Antibody mutations against a DUF2922 domain-containing protein

The target is a DUF2922 domain-containing protein from the Terrabacteria group.

Target sequence: MAKVLQLQFATQLDKTATLSIENPKEPIDPLVVKQAMTAIIQSNVFNSTSGALTGIKGAHVIDRSVTPIPIN

Starting antibody Fv, numbered sequentially along each chain: VH: EVQLVESGGGLVQPGGSLRLSCAASGFDLDSYAMHWVRQAPGKGLEWVASIFDYVGLISYADSVKGRFTISADTSKNTAYLQMNSLRAEDTAVYYCARAHFEPRGPNKYTSYFDYWGQGTLVTVSS VL: DIQMTQSPSSLSASVGDRVTITCRASQSTSNDVAWYQQKPGKAPKLLIYSDSILQSGVPSRFSGSRSGTDFTLTISSLQPEDFATYYCQQHGSSGLTYTFGQGTKVEIK

Backbone model:
């Protein structure tokens, strides 16, 4: 199963923007994630429809599984 | 402990190529922003290139764009600087450095180079 | 892009003197400044980050401050081991880019 690391940012217009990292390196170190999010904000190259990224809101991992139902 | 060791410097003719290596130990290189900073003899520090592989960010100084390529090999915990079309003004000691990023408050963020290697000398001369 | 102009380019002072080094940004930004010390034949060493915060292990005689686009490194009582060249550094406005001042060489009489 593929995991997705979602990075949630505040924007200039007080909305939330999300950037996703597919198949993040494990184990996921919160300090490394915070460094990465800070670098993303400082780089000022990621824009959203609600403006530039201005702050860190949070991060979480989505880990999804699919169980096929045999109907044939 | 964190250590950075540069290698690959040497004498090269103008128009030539050279690849520098920065071997990291004590941390996972792809989890931090890594940089090359150079210093021409008797001169100041000049930032050259950055890579933050975890988030896919790469930047170059205007003076080296199109000629230099920064990369990382996570299996070897090593960063590289491929230098092509070398010029006399590229003569310098090349340092690799690790950056730290720190939030200071709302909308205020800073970064600085917390660890440096010993440097490797590149001389471009006929 | 942002340029950092450092002054003076060199100075000589006696042990115990108060030394002030200034770095001026060409444009107003919210970006903070870091200060580095470099001794001959050695790599730079971080002294101060976020304008005024001392790196661990740095003596308290070092301090940093900011006024608008002017950034200042102060050594309150110069010691013989402070012979070195000092550089300011600021993050650029786009990408993971950086700019250093030209450096200030401090010589002890």
């Amino acid at each position: 199963m593929a995991k997705v690391l979602q990075l949630q940012f505040a924007t200039q217009l007080d909305k939330t923007a999300t950037l996703s990292i597919e198949n993040p390196k494990e184990p996921i170190d919160p300090l490394v994630v915070k460094q990465a999010m800070t670098a993303i904000i400082q780089s000022n190259v990621f824009n959203s429809t609600s403006g530039a990224l201005t702050g860190i809101k949070g991060a979480h991992v989505i880990d999804r599984s699919v169980t096929p139902i045999p109907i044939n | 402990e964190v250590q950075l060791v540069e290698s690959g410097g040497g004498l090269v003719q103008p128009g030539g190529s050279l690849r520098l290596s920065c071997a990291a130990s004590g941390f996972d290189l792809d989890s931090y922003a890594m940089h090359w900073v150079r210093q021409a003899p008797g001169k100041g520090l000049e930032w050259v290139a950055s890579i933050f592989d975890y988030v896919g960010l790469i930047s170059y100084a205007d003076s080296v764009k199109g000629r230099f390529t920064i990369s990382a090999d996570t299996s070897k915990n090593t960063a590289y600087l491929q230098m092509n079309s070398l010029r006399a003004e590229d003569t310098a000691v090349y340092y690799c450095a690790r950056a730290h990023f720190e939030p200071r408050g709302p909308n205020k963020y800073t970064s600085y180079f917390d660890y440096w290697g010993q440097g490797t000398l590149v001389t471009v001369s006929s | 892009d942002i340029q950092m102009t450092q002054s003076p380019s060199s100075l000589s002072a006696s042990v115990g003197d108060r030394v002030t080094i200034t770095c001026r940004a060409s444009q107003s930004t919210s970006n903070d400044v870091a200060w580095y010390q470099q001794k001959p034949g050695k790599a730079p060493k971080l002294l101060i980050y976020s304008d005024s915060i001392l790196q661990s292990g740095v003596p308290s005689r070092f301090s940093g401050s900011r006024s608008g686009t002017d950034f200042t490194l102060t050594i309150s009582s110069l010691q013989p081991e402070d012979f070195a060249t000092y550089y300011c550094q600021q993050h650029g406005s786009s990408g993971l880019t950086y700019t250093f001042g030209q450096g200030t060489k401090v010589e002890i009489k």

All structures and outcomes here are model predictions, not experimental measurements.

Q: VH S31 (CDR-H1) rests against target V32, VH H100 (CDR-H3) hydrogen-bonds to target Q35, and VL S94 (CDR-L3) grazes target S43 and V45. Are VH S31->G, VH H100->F and VL S94->K tolerated without loss of predicted affinity?

A: Yes, and predicted affinity even improves, making this variant the template. VH F100 gives up the hydrogen bond but lies against target L31 and Q35, VL K94 meets target V45, and VH G31 makes only light contact. Added nonpolar contact may help, though no single mutation can be credited.

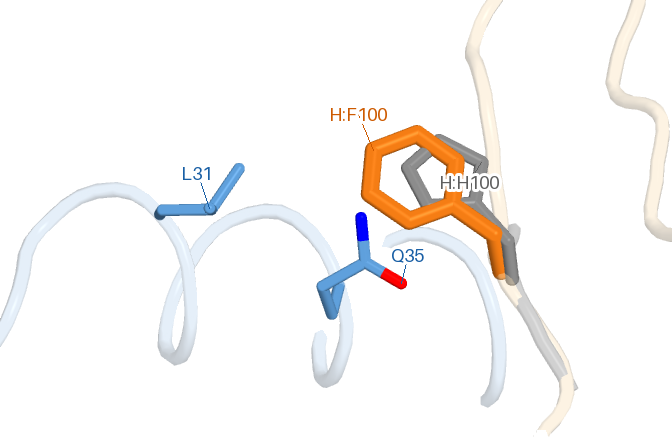
VH H100->F beside target L31 and Q35, with the old side chain gray, the new one orange and target residues blue. The close-ups each come from a single predicted structure, whose polar contacts are dashed; the discussion ignores those that don't recur across predictions.

Q: VH F100 touches target L31 and Q35, while VH F101 covers target T38, A39 and Q42. Do VH F100->I and F101->I leave predicted affinity intact?

A: No, predicted affinity drops, and the template stays. The isoleucines lose target L31 and Q42, probably because they reach less of this helix than the rings do.

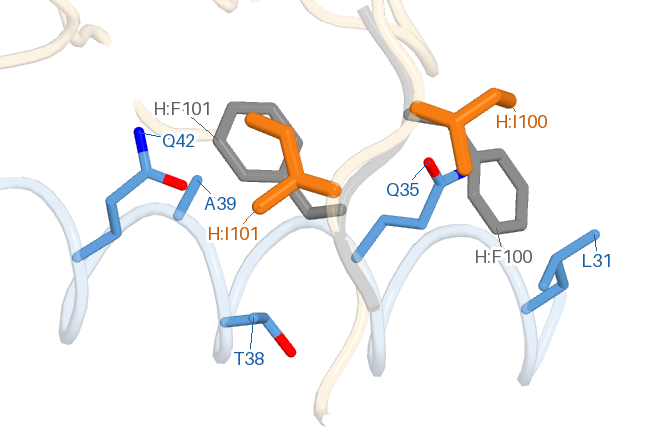
VH F100->I and F101->I with target L31, Q35, T38, A39 and Q42.

Q: VH D30 in CDR-H1 forms a salt bridge with target K25. With VH D30->Q, would the modelled complex be more or less stable?

A: About equally stable in the model, so the template is kept. The neutral glutamine only brushes target K25, suggesting that this salt bridge contributes little.

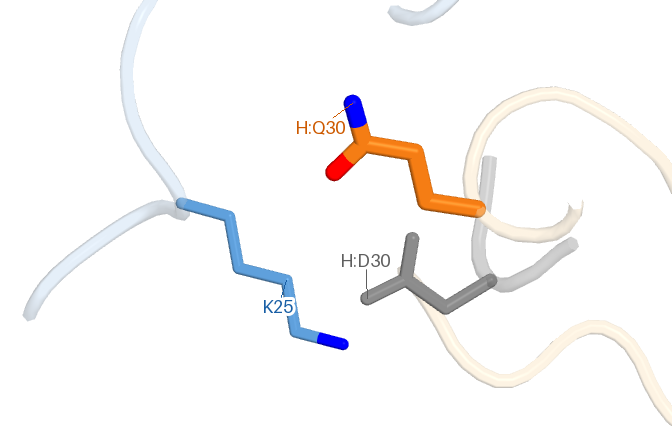
VH D30->Q near target K25.

Q: VH D30 still pairs with target K25, and VH A99 in CDR-H3 just reaches target Q35. What happens to predicted binding with VH D30->Q plus A99->L?

A: It likely goes up, and both mutations enter the template. Since VH D30->Q alone changed little, the leucine is the probable cause. It hardly contacts the target, but VH N107 and Y109 now reach target T54 and I56, so it may reposition CDR-H3.

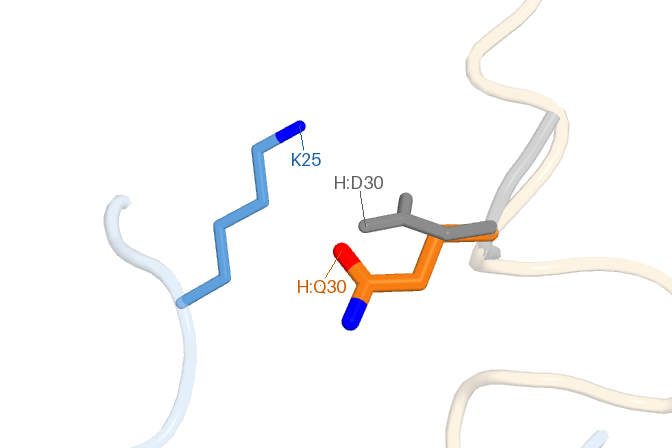
VH D30->Q, from the double mutant, near target K25.

Q: VL L96 in CDR-L3 sits against target A39 and S43. True or false: the VL L96->R variant and the template are predicted to bind about equally?

A: False; predicted binding is far worse, and the mutation is dropped. Arginine trades target A39 for V45, and the hydrogen bonds from VL K94 and G95 to the target backbone disappear. A long, charged side chain seems to unsettle the loop where leucine fits.

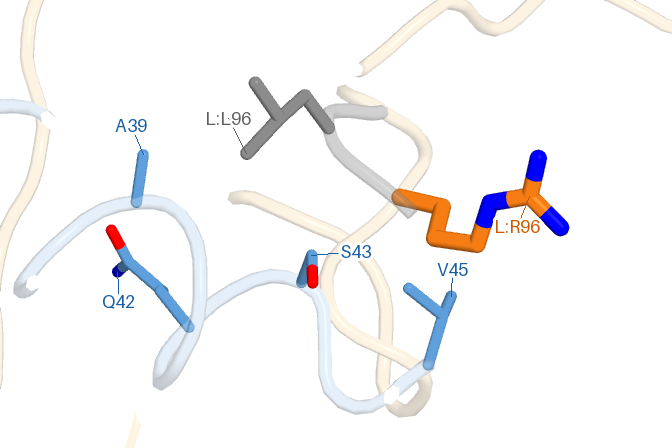
VL L96->R with target A39, Q42, S43 and V45.

Q: VH Y54 (CDR-H2) contacts target L5, I21, V32 and A36, VH F101 lies along target Q35, T38, A39 and Q42, and VL K94 hydrogen-bonds to the target N44 backbone. Are VH Y54->F, VH F101->T and VL K94->L tolerated in the model?

A: No, much predicted affinity is lost, and the template stands. VH F54 keeps the same partners, and VL L94 swaps its hydrogen bond for contact with target V45. VH T101 retains only target T38 and loses its backbone hydrogen bond to target Q35, making it the likeliest, though unproven, cause.

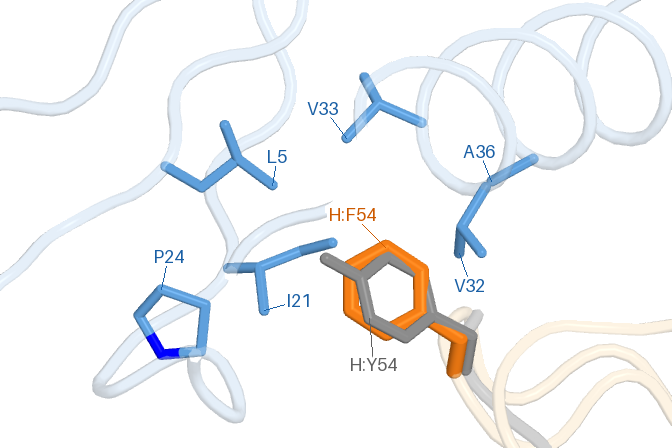
VH Y54->F among target L5, I21, V32 and A36.

Q: VL Y98 in CDR-L3 hydrogen-bonds to target Q42. Does VL Y98->P leave predicted affinity intact?

A: No, predicted affinity falls, so tyrosine stays. Proline makes no lasting target contact. It lacks the hydroxyl and constrains the backbone, and either could explain the loss.

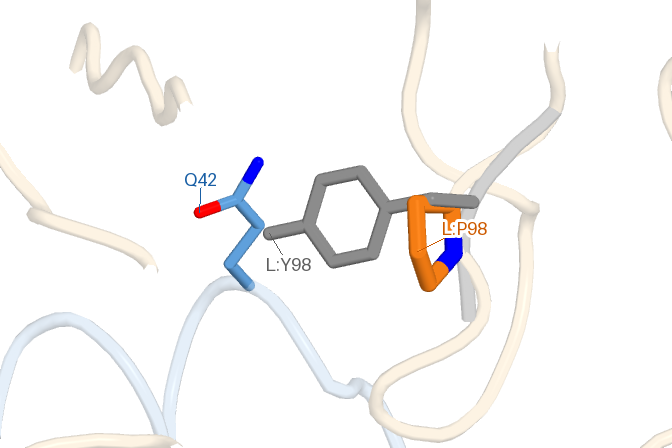
VL Y98->P near target Q42.

Q: VH L57 (CDR-H2) meets target A39, S43 and F46, VH L99 skims target Q35, and VL S93 skims target S43 and N44. Would VH L57->S, VH L99->R and VL S93->A make the modelled complex more or less stable?

A: Less stable, by prediction, and none is kept. VH S57 falls out of contact, while the other two still skim the same residues. Lost hydrophobic contact is a plausible reason, but the new charge at VH 99 could also matter.

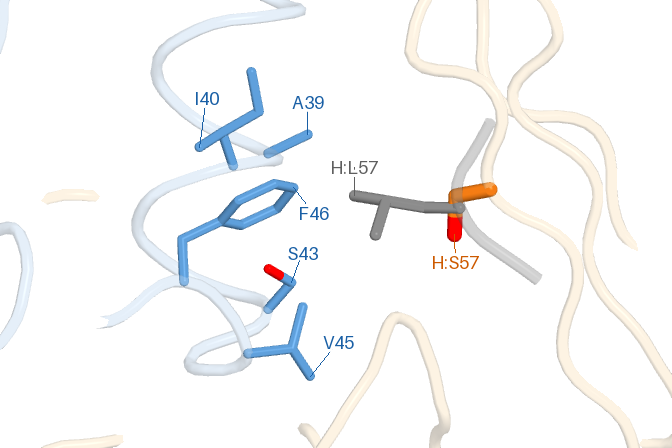
VH L57->S with target A39, S43 and F46.

Q: VH Y32 (CDR-H1) leans on target Q35, and VH Y109 (CDR-H3) on target T38 and I56. What happens to predicted binding with VH Y32->F and Y109->I?

A: It likely stays put, as does the template. VH F32 adds target L31, while VH I109 exchanges target I56 for I41 and Q42. Neither hydroxyl appears essential, although opposing effects could cancel.

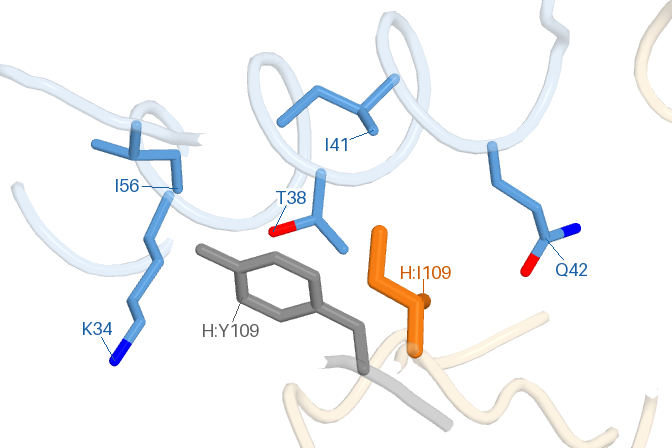
VH Y109->I with target T38, I41, Q42 and I56.

Q: VH Y32 touches target Q35, VH Y54 occupies the patch around target I21, and VL G95 shares a backbone hydrogen bond with target S43. True or false: with VH Y32->V, VH Y54->K and VL G95->L, predicted binding about equals the template's?

A: False; the variant is predicted to bind far worse and is set aside. The model cannot place it reliably, so contacts offer no explanation. A charge in a hydrophobic patch, a lost ring or the loss of glycine's flexibility could each contribute.

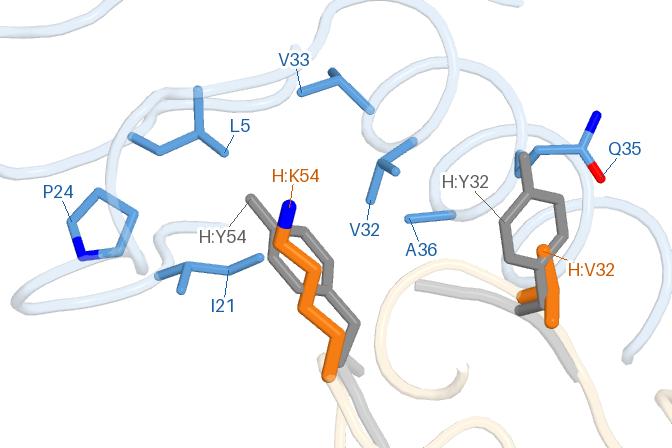
VH Y54->K and Y32->V, laid onto the template's pose, with target L5, I21, V32, Q35 and A36.

Q: In CDR-H3, VH Y109 contacts target T38 and I56, and VH S111 hydrogen-bonds to target Q42. Does the model tolerate VH Y109->F and S111->Y?

A: No, predicted affinity falls sharply, leaving the template unchanged. VH F109 touches the same residues as the earlier isoleucine, which points suspicion at VH Y111. That ring presses against target Q42, whose hydrogen bonds with both VH 111 and VL Y98 vanish, perhaps through crowding.

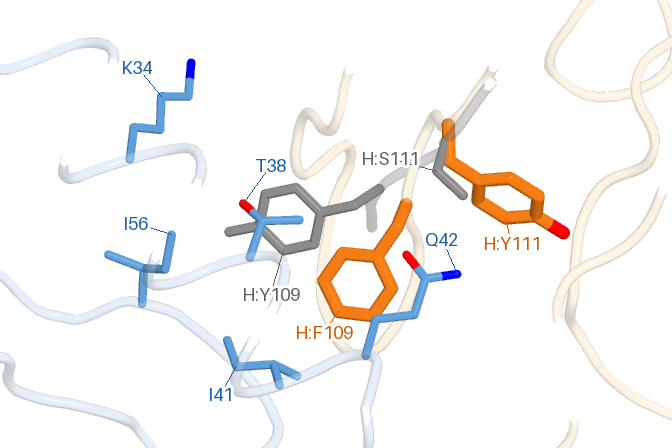
VH Y109->F and S111->Y with target T38, I41, Q42 and I56.

Q: VH Y32 meets target Q35, VH L57 reaches target A39, S43 and F46, and VL G95 bonds to the target S43 backbone. Do VH Y32->S, VH L57->V and VL G95->H leave predicted affinity intact?

A: No, predicted affinity drops steeply, and the template remains. The binding position is too uncertain for contacts to explain this. As in the other step without a reliable placement, both the VH 32 ring and the VL 95 glycine are gone.

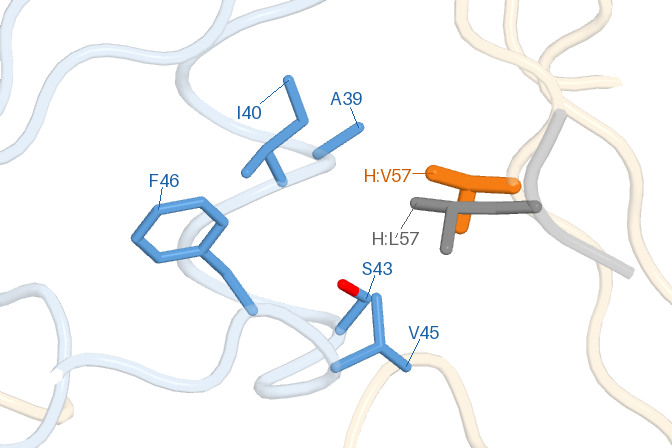
VH L57->V with target A39, S43 and F46.

Q: VH Y54 lies among target L5, I21, V32 and A36. With VH Y54->M, would the modelled complex be more or less stable?

A: More stable in the model, and this becomes the template. Methionine loses target L5 but keeps the others, while VH D28 and Y32 gain contact with target K25 and V32. A flexible, nonpolar side chain may let CDR-H1 settle closer.

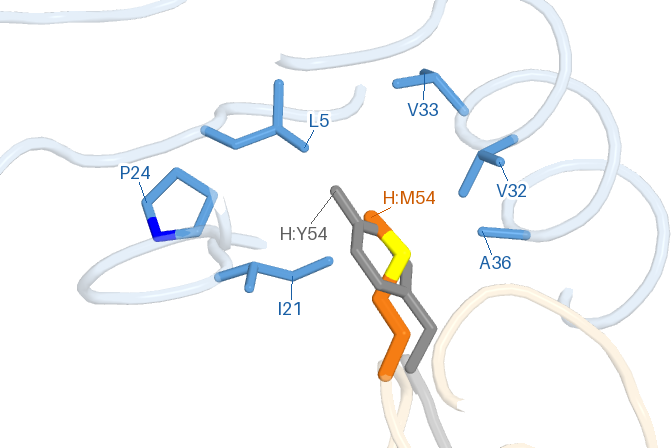
VH Y54->M among target L5, I21, V32 and A36.

Q: VH D28 (CDR-H1) forms a salt bridge with target K25, and VL G95 hydrogen-bonds to the target S43 backbone. What happens to predicted binding with VH D28->E and VL G95->K?

A: It likely goes far down, so neither is adopted. VH E28 still touches target K25 but without the salt bridge, and VL K95 loses the backbone bond. Every variant replacing this glycine fares much worse, hinting that the loop needs it, though it never changes alone.

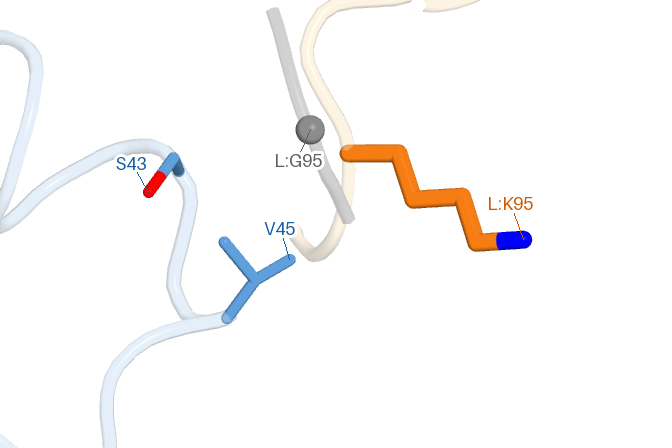
VL G95->K near target S43 and V45.

Q: VH F101 spans target Q35, T38, A39 and Q42, while VL K94 now only brushes target S43, N44 and V45. True or false: with VH F101->M and VL K94->L, predicted binding about equals the template's?

A: False; predicted binding is worse, and the template is retained. VH M101 keeps most contacts and VL L94 rests against target N44 and V45, but VH S111 and VL Y98 lose their hydrogen bonds to target Q42. The ring may help support that network, though the two mutations cannot be separated.

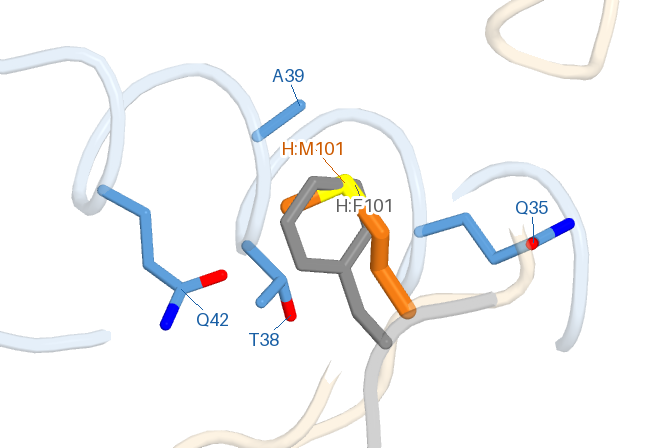
VH F101->M with target Q35, T38, A39 and Q42.

The best design is predicted to bind far better than the starting one, with a confidently modelled interface. It carries VH D30->Q, S31->G, Y54->M, A99->L and H100->F, plus VL S94->K.

Final sequence: VH: EVQLVESGGGLVQPGGSLRLSCAASGFDLQGYAMHWVRQAPGKGLEWVASIFDMVGLISYADSVKGRFTISADTSKNTAYLQMNSLRAEDTAVYYCARLFFEPRGPNKYTSYFDYWGQGTLVTVSS VL: DIQMTQSPSSLSASVGDRVTITCRASQSTSNDVAWYQQKPGKAPKLLIYSDSILQSGVPSRFSGSRSGTDFTLTISSLQPEDFATYYCQQHGSKGLTYTFGQGTKVEIK

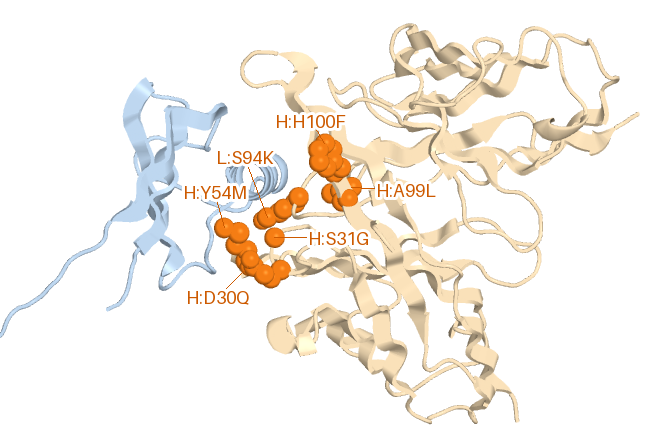
The final complex, with the target pale blue, the binder pale orange and side chains that differ from the start as orange spheres.

The predictions favor nonpolar cover along the target helix from L31 to S43: phenylalanine at VH 100 and 101, an aromatic ring at VH 32, and leucine at VH 57 and VL 96, with another leucine at VH 99 that probably acts indirectly. The patch formed by target I21, V32 and A36 prefers methionine to tyrosine at VH 54.

They also favor keeping the hydrogen bonds from VH S111 and VL Y98 to target Q42, and from VL G95 to the target S43 backbone. Target K25 retains its salt bridge with VH D28, while the one from VH 30 appears dispensable. Avoid arginine at VL 96 and proline at VL 98. On the less direct evidence of combined mutations, also avoid bulk at VH 111, smaller side chains at VH 57 and 101, and replacing VL G95.